# Designing a minibinder for a GIY-YIG nuclease family protein

The target is a GIY-YIG nuclease family protein from Mycobacteriales.

Target sequence: MSHTIIKPTRDEDFYVVYSSVVDAPIRCGSRAELESTYEHAAADRFARADETGTSSKLGWFGWDEQSITVREGFRPDAYPANAWAAVVARTDLRKLCESVDSSGYWNPPEGIVTWEFFDEEDDRG

Starting binder sequence: DEMIIRAAQNLYGLVENKFLKAVLNGTRARFKIAKENGDKKLFRYAEKRYYLALMEYEIMKAEQ

Structure prediction before any mutation:
Amino acid sequence: MSHTIIKPTRDEDFYVVYSSVVDAPIRCGSRAELESTYEHAAADRFARADETGTSSKLGWFGWDEQSITVREGFRPDAYPANAWAAVVARTDLRKLCESVDSSGYWNPPEGIVTWEFFDEEDDRG
Amino acid sequence: DEMIIRAAQNLYGLVENKFLKAVLNGTRARFKIAKENGDKKLFRYAEKRYYLALMEYEIMKAEQ
Repeated sequence: MSHTIIKPTRDEDFYVVYSSVVDAPIRCGSRAELESTYEHAAADRFARADETGTSSKLGWFGWDEQSITVREGFRPDAYPANAWAAVVARTDLRKLCESVDSSGYWNPPEGIVTWEFFDEEDDRG
Repeated sequence: DEMIIRAAQNLYGLVENKFLKAVLNGTRARFKIAKENGDKKLFRYAEKRYYLALMEYEIMKAEQ
């Protein structure tokens, strides 16, 4: 399953559909919103996300996963030199998802993105 | 290489999902950075990201 429903915070009616194809959120909303717009919004997936933080039967992105990789989506001028991925706290996923603006970029509040960099001594390919 | 950058622009125009649009814009930013810096490895990485975004587009389209 390439799409996982992540529940960022235990006590919020808010979920993120995350794609492991692109390593990024592709949908978000309340359970009701996702049930109306997302074809794979089955009740057992939400139940599992409520219990373990994730719809993954293998436990990927569960409550123990406190940092989530988002590889793309930022403005050209937001990238530090040699950055290859952004990481956001699980509990900040809502802020990230709600930051997508009319220009079509992630535009998150200052301080929620931590950058990961290519290692210059390691293979960058 | 100009062809892949044009392909990314064309895909951006086809995508309706705002989150996937953000992913594509980020990939296009990677292309820009790679060209400005002469960074061939980053350029090839951006190409990989473009094809993954295309795959995601096809998955979403098939779900409709």

All structures here are computed, so every effect on binding is a prediction rather than a measurement.

## Contacts along the second and third helices

Problem 1. The starting binder is the reference, the best design so far. Its Lys18, in helix 2, touches target Val100, and its Glu63, in helix 3, hydrogen-bonds to target His40. What follows from changing Lys18 to Phe and Glu63 to His?

Solution. The variant is predicted to bind much more weakly and has no reliable placement on the target. Either lost side chain could be responsible.

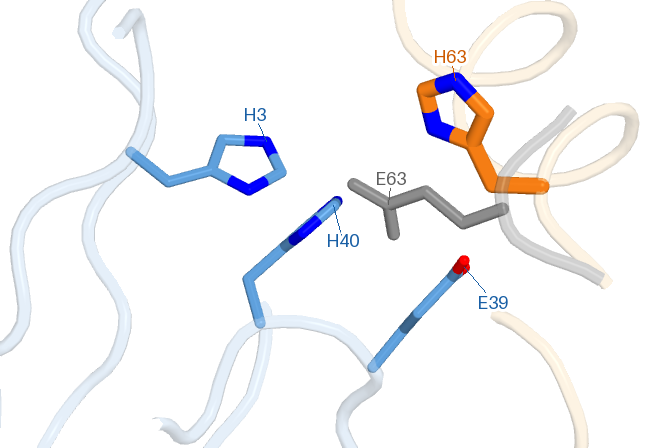
Glu63 to His near target Glu39 and His40, with the old side chain gray, the new one orange and target residues blue. Each close-up shows one of several predicted models, with close polar atoms joined by dashes; some don't hold up in repeat predictions, and the text doesn't count them.

Problem 2. In helix 2, Lys21 grazes target Gly104 and Ala29 rests on target Pro76. What do Lys21 to Trp and Ala29 to Gly do?

Solution. Predicted binding weakens. Trp21 meets target Gly104 and Tyr105, but Gly29 hardly reaches the proline, and binder Asn25 and Arg30 lose polar contacts. Glycine may also destabilize the helix.

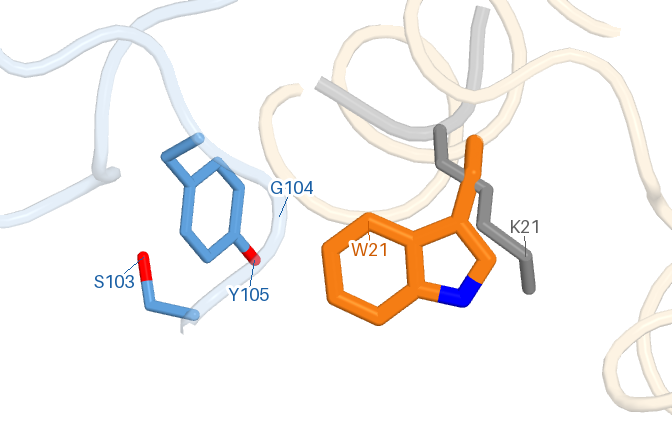
Lys21 to Trp beside target Gly104 and Tyr105.

Problem 3. Binder Ile33, in helix 2, touches target Tyr79, and Leu42, in helix 3, touches target Phe118. How do Ile33 to Glu and Leu42 to Ala fare?

Solution. Predicted binding is about the same, and the reference stays. Neither new residue holds a steady contact, while hydrogen bonds appear elsewhere to the backbone of target Ser103 and Gly73. The lost hydrophobic contacts seem minor or compensated.

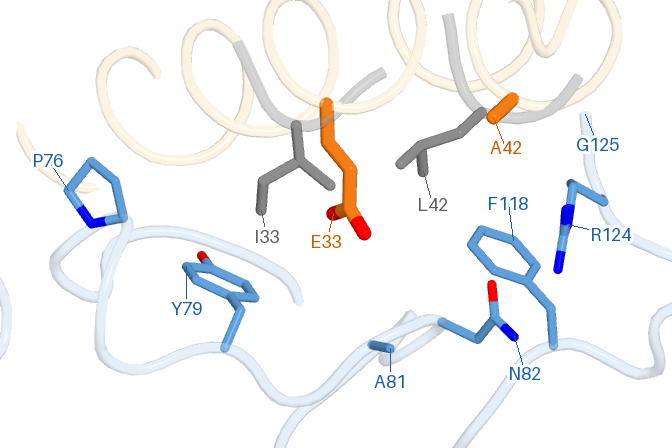
Ile33 to Glu and Leu42 to Ala near target Tyr79 and Phe118.

Problem 4. In helix 2, Val23 contacts target Val22 and Glu72, while Gly26 skims the target loop around Gly73. What happens with Val23 to Gln and Gly26 to Lys?

Solution. This design is predicted to bind far more weakly, with no dependable bound arrangement. Glycine lets a helix approach closely, so lysine may crowd the loop, though Gln23 could contribute.

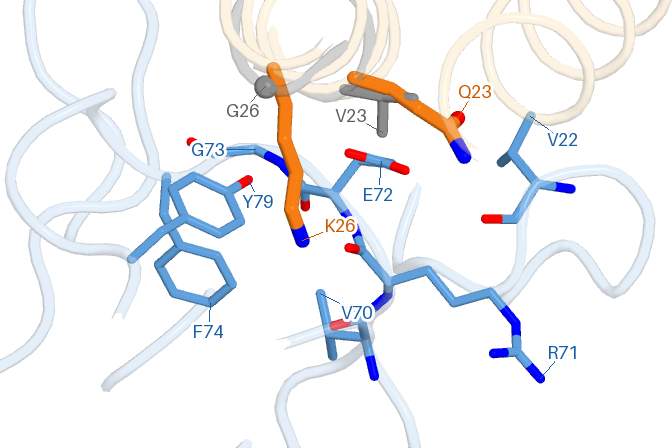
Val23 to Gln and Gly26 to Lys, overlaid on the reference pose, near target Val22, Glu72 and Gly73.

Problem 5. Arg30, in helix 2, forms a salt bridge with target Glu72 and hydrogen bonds to the target backbone at Arg71, Ala83 and Trp84. Met60, in helix 3, touches target Ile26. What comes of Arg30 to Leu and Met60 to Trp?

Solution. The binder is predicted to hold more weakly. Leu30 only brushes target Glu72, and Trp60 scarcely reaches target Arg27. Leucine cannot reproduce arginine's polar network, a likely cost alongside the lost methionine contact.

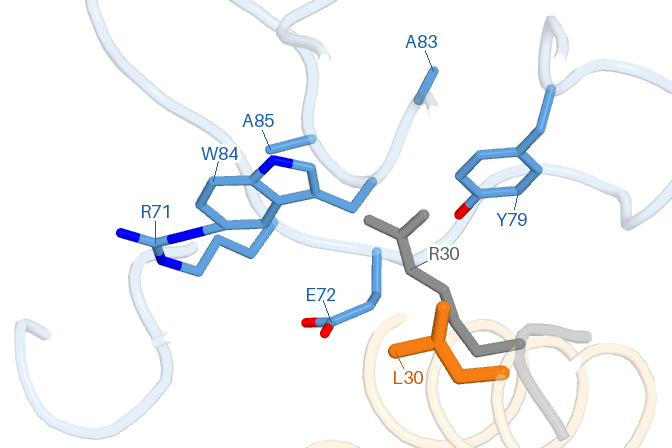
Arg30 to Leu among target Glu72, Tyr79 and Trp84.

Problem 6. Binder Val23 lies against target Val22 and Glu72, and Lys41, in helix 3, grazes target Arg124. What is the effect of Val23 to Asn and Lys41 to Arg?

Solution. Predicted affinity is essentially unchanged, so neither is kept. Asn23 makes only glancing contacts, and Arg41 leans on target Phe118. Tolerance of an amide at position 23 suggests that Lys26 was the larger problem in trial 4.

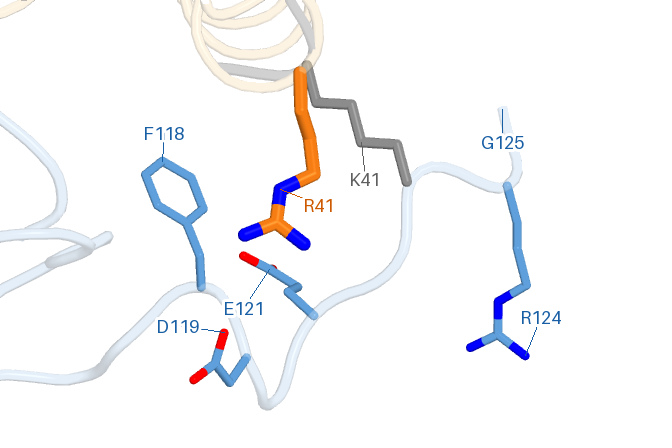
Lys41 to Arg near target Phe118 and Arg124.

## The target's acidic tail and the strand around Ile26

Problem 7. Binder Asp1 has no steady target contact, and Tyr45, in helix 3, rests on target Phe118. How do Asp1 to Ser and Tyr45 to Arg fare?

Solution. The variant is predicted to bind more tightly and becomes the reference. Arg45 keeps the phenylalanine contact and adds a salt bridge to target Asp122. A positive charge near this acidic tail plausibly helps, although the substitutions are not tested separately.

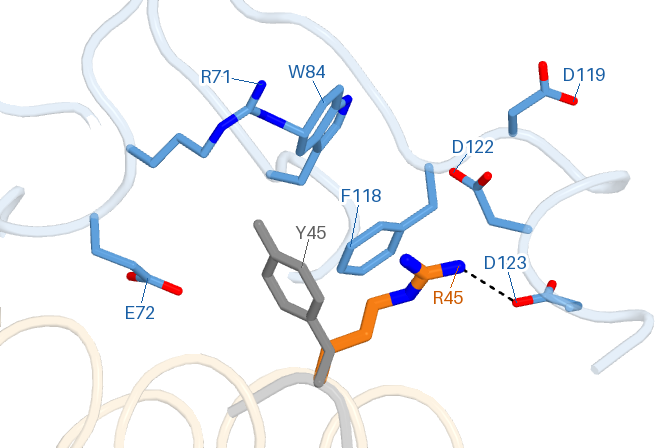
Tyr45 to Arg near target Phe118 and Asp122.

Problem 8. Phe19, in helix 2, nestles among target Pro25 through Cys28, Cys97, Val100 and Trp106. Binder Gly26 skims the target's Gly73 loop, and Leu52, in helix 3, grazes target Val21 and Val22. What follows from Phe19 to Glu, Gly26 to Ser and Leu52 to Ala?

Solution. Much weaker binding is predicted, and no convincing complex emerges. Putting a carboxylate into a largely hydrophobic pocket is the likeliest cause, though the other substitutions may add to it.

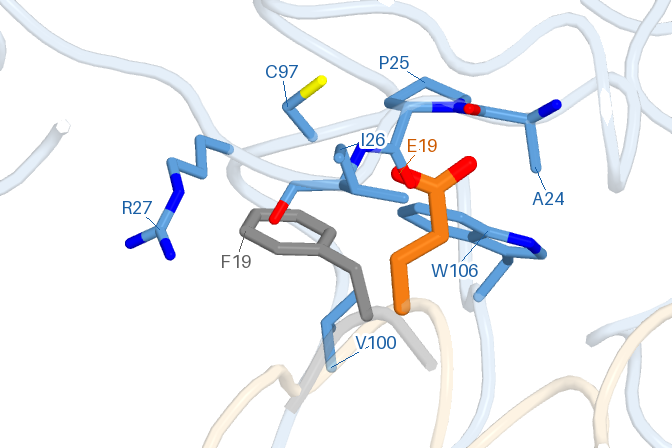
Phe19 to Glu, overlaid on the reference pose, near target Pro25, Cys97 and Trp106.

Problem 9. Asn17, in a binder loop, hydrogen-bonds to the backbone of target Ile26. Binder Arg45 contacts target Phe118 and Asp122. What do Asn17 to Glu and Arg45 to His do?

Solution. The design is predicted to bind much more weakly, and its position is uncertain. Glutamate lacks asparagine's hydrogen-bond donor, and mostly neutral histidine is a poor salt-bridge partner. This trial alone cannot separate the two.

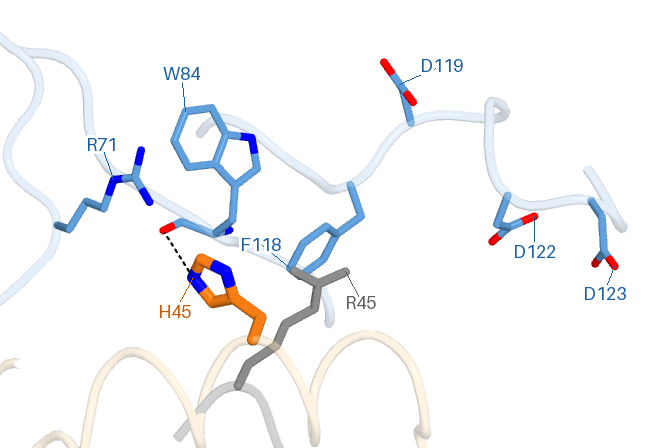
Arg45 to His near target Phe118 and Asp122.

## Around target Glu72, Phe118 and Val21

Problem 10. Binder Ile33 now lightly touches target Pro76 and Ala81, and Ile59, in helix 3, brushes target Ser2, His3 and Val21. What happens with Ile33 to Lys and Ile59 to Leu?

Solution. Binding is predicted to be weaker. Both new side chains remain peripheral. Binder Arg30 loses a hydrogen bond to target Ala81, while binder Lys41 gains a salt bridge to target Glu120. These contacts do not clearly explain the decline.

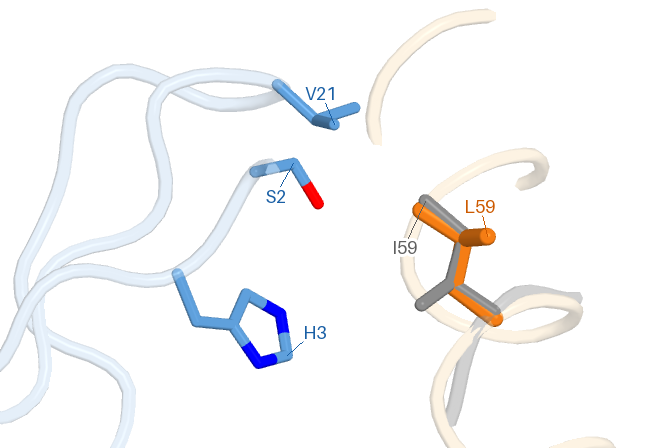
Ile59 to Leu beside target Ser2, His3 and Val21.

Problem 11. Thr27, in helix 2, just reaches target Glu72, and binder Arg45 engages target Phe118 and Asp122. What comes of Thr27 to Val and Arg45 to Tyr?

Solution. The variant is predicted to bind about as tightly as the reference, which stays. Val27 sits against target Glu72, and Tyr45 trades arginine's contacts for target Trp84. A gain at one position may offset a loss at the other.

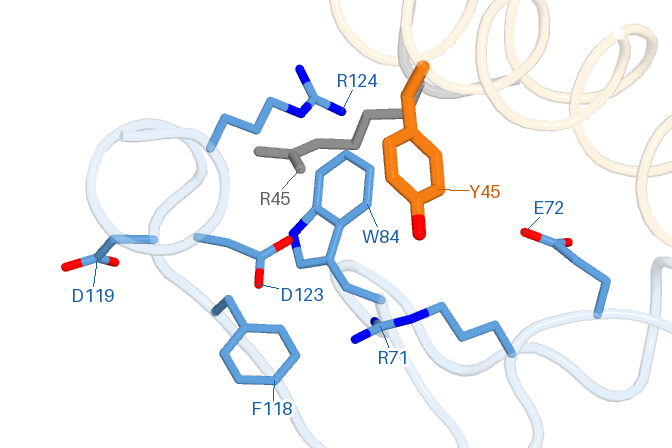
Arg45 to Tyr near target Trp84 and Phe118.

Problem 12. Binder Leu42 touches target Ala81 and Phe118, and binder Arg45 meets target Phe118 and Asp122. How do Leu42 to Phe and Arg45 to Trp fare?

Solution. Predicted binding falls sharply, leaving no trustworthy pose. Two larger rings, one helical turn apart, may overcrowd the surface around target Phe118.

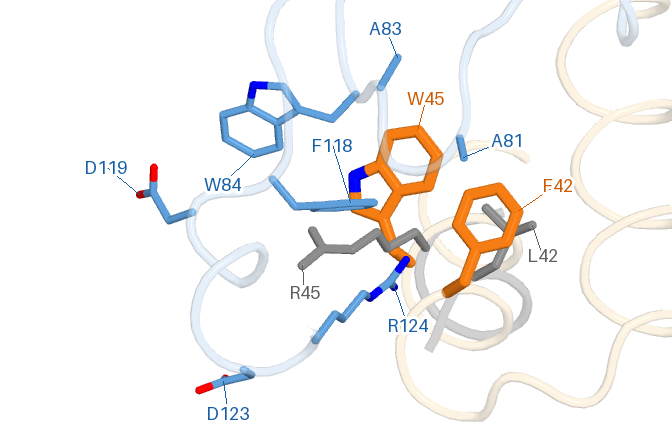
Leu42 to Phe and Arg45 to Trp around target Ala81, Trp84 and Phe118.

Problem 13. Arg49, in helix 3, hydrogen-bonds to the backbone of target Val22 and lies against target Arg71 and Glu72. Binder Thr27 grazes the same glutamate. What follows from Thr27 to Val and Arg49 to Gln?

Solution. This design is predicted to bind more tightly, and both substitutions carry forward. Val27 and Gln49 contact target Glu72. Gln49 gives up the backbone hydrogen bond but stays beside target Arg71 without a competing positive charge. Relief of repulsion is a reasonable inference, though Val27 may share the credit.

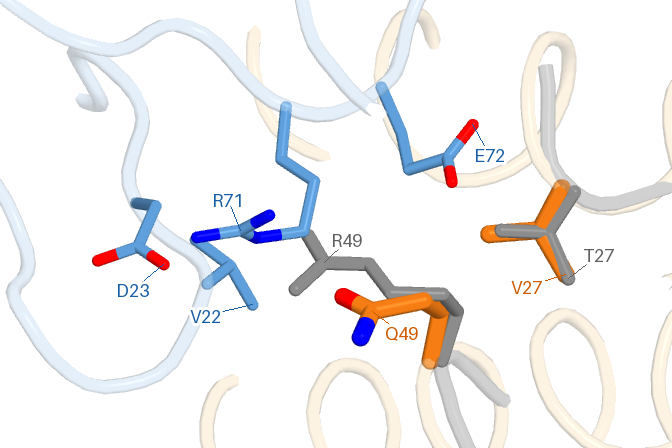
Arg49 to Gln and Thr27 to Val near target Val22, Arg71 and Glu72.

Problem 14. Leu20, in helix 2, brushes target Val22, binder Leu52 rests on target Val21, and binder Glu63 hydrogen-bonds to target His40. What do Leu20 to Phe, Leu52 to Val and Glu63 to Ile do?

Solution. The result is predicted to bind far more weakly. Phe20 remains marginal, Val52 touches both target valines, and Ile63 meets the histidine without a hydrogen bond. Binder Phe19 loses target Pro25, and binder Glu56 and Met60 lose target Ile26, suggesting a poorer fit along that strand.

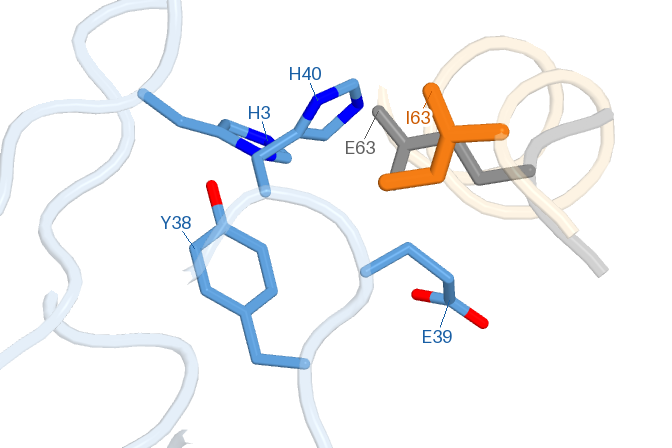
Glu63 to Ile beside target Glu39 and His40.

Problem 15. In helix 3, Lys41 now pairs with target Asp123, Glu56 hydrogen-bonds to target His3 and Ser19, and Glu63 to target His40. What happens with Lys41 to Arg, Glu56 to Pro and Glu63 to Gln?

Solution. A large loss of affinity is predicted, with no well-defined complex. Proline is the main suspect, since it removes glutamate's hydrogen bonds and tends to disrupt helices, but its effect is not isolated.

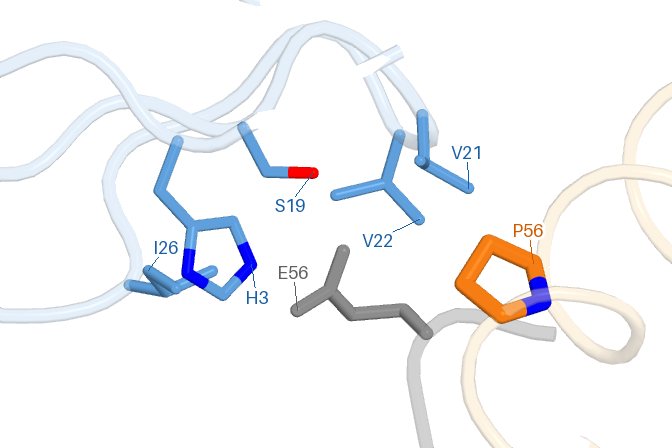
Glu56 to Pro, overlaid on the reference pose, near target His3 and Ser19.

Problem 16. Met3, in helix 1, has no lasting target contact. In helix 3, Arg45 now touches target Trp84 and Phe118 and pairs with target Asp123, while Met55 rests on target Val21. How do Met3 to Gln, Arg45 to His and Met55 to Lys fare?

Solution. Tighter binding is predicted, and all three are kept. Gln3 makes no steady contact, and Lys55 still touches the valine. His45 contacts target Arg71 and Phe118 and hydrogen-bonds to target Glu72, which may outweigh the lost salt bridge. No substitution earns sole credit, but tolerance of His45 here points toward Glu17 as the liability in trial 9.

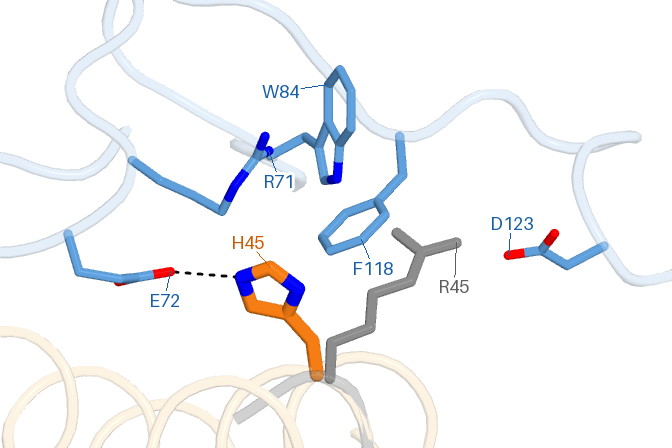
Arg45 to His among target Arg71, Glu72 and Phe118.

## The whole interface

The best design comes from trial 16 and is predicted to bind much more tightly than the start. It carries Asp1 to Ser, Met3 to Gln, Thr27 to Val, Tyr45 to His, Arg49 to Gln and Met55 to Lys.

Final binder sequence: SEQIIRAAQNLYGLVENKFLKAVLNGVRARFKIAKENGDKKLFRHAEKQYYLALKEYEIMKAEQ

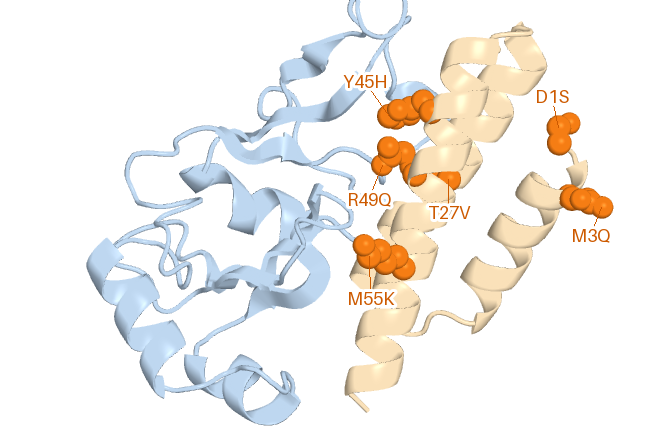
The final complex, with the target pale blue, the binder pale orange and side chains that differ from the start as orange spheres.

Because substitutions come in groups, preferences at single positions are inferences. The predictions favor a binder with aromatic Phe19 in the pocket by target Trp106, Asn17 bonding to the backbone of target Ile26, and Arg30 engaging target Glu72 and nearby backbone. Small Gly26 and Ala29 suit the close approach of helix 2, with Val27 against target Glu72.

Along helix 3, they favor neutral Gln49 beside target Arg71, and a residue at position 45, such as histidine or arginine, that touches target Phe118 while making a polar contact. They also favor keeping Glu56 and Glu63 as hydrogen-bond partners for the target's histidines, and hydrophobic Leu52 and Met60 against target Val21 and Ile26.

The predictions argue against acidic residues at binder positions 17 and 19, a long side chain at 26, large rings at both 42 and 45, and proline within helix 3.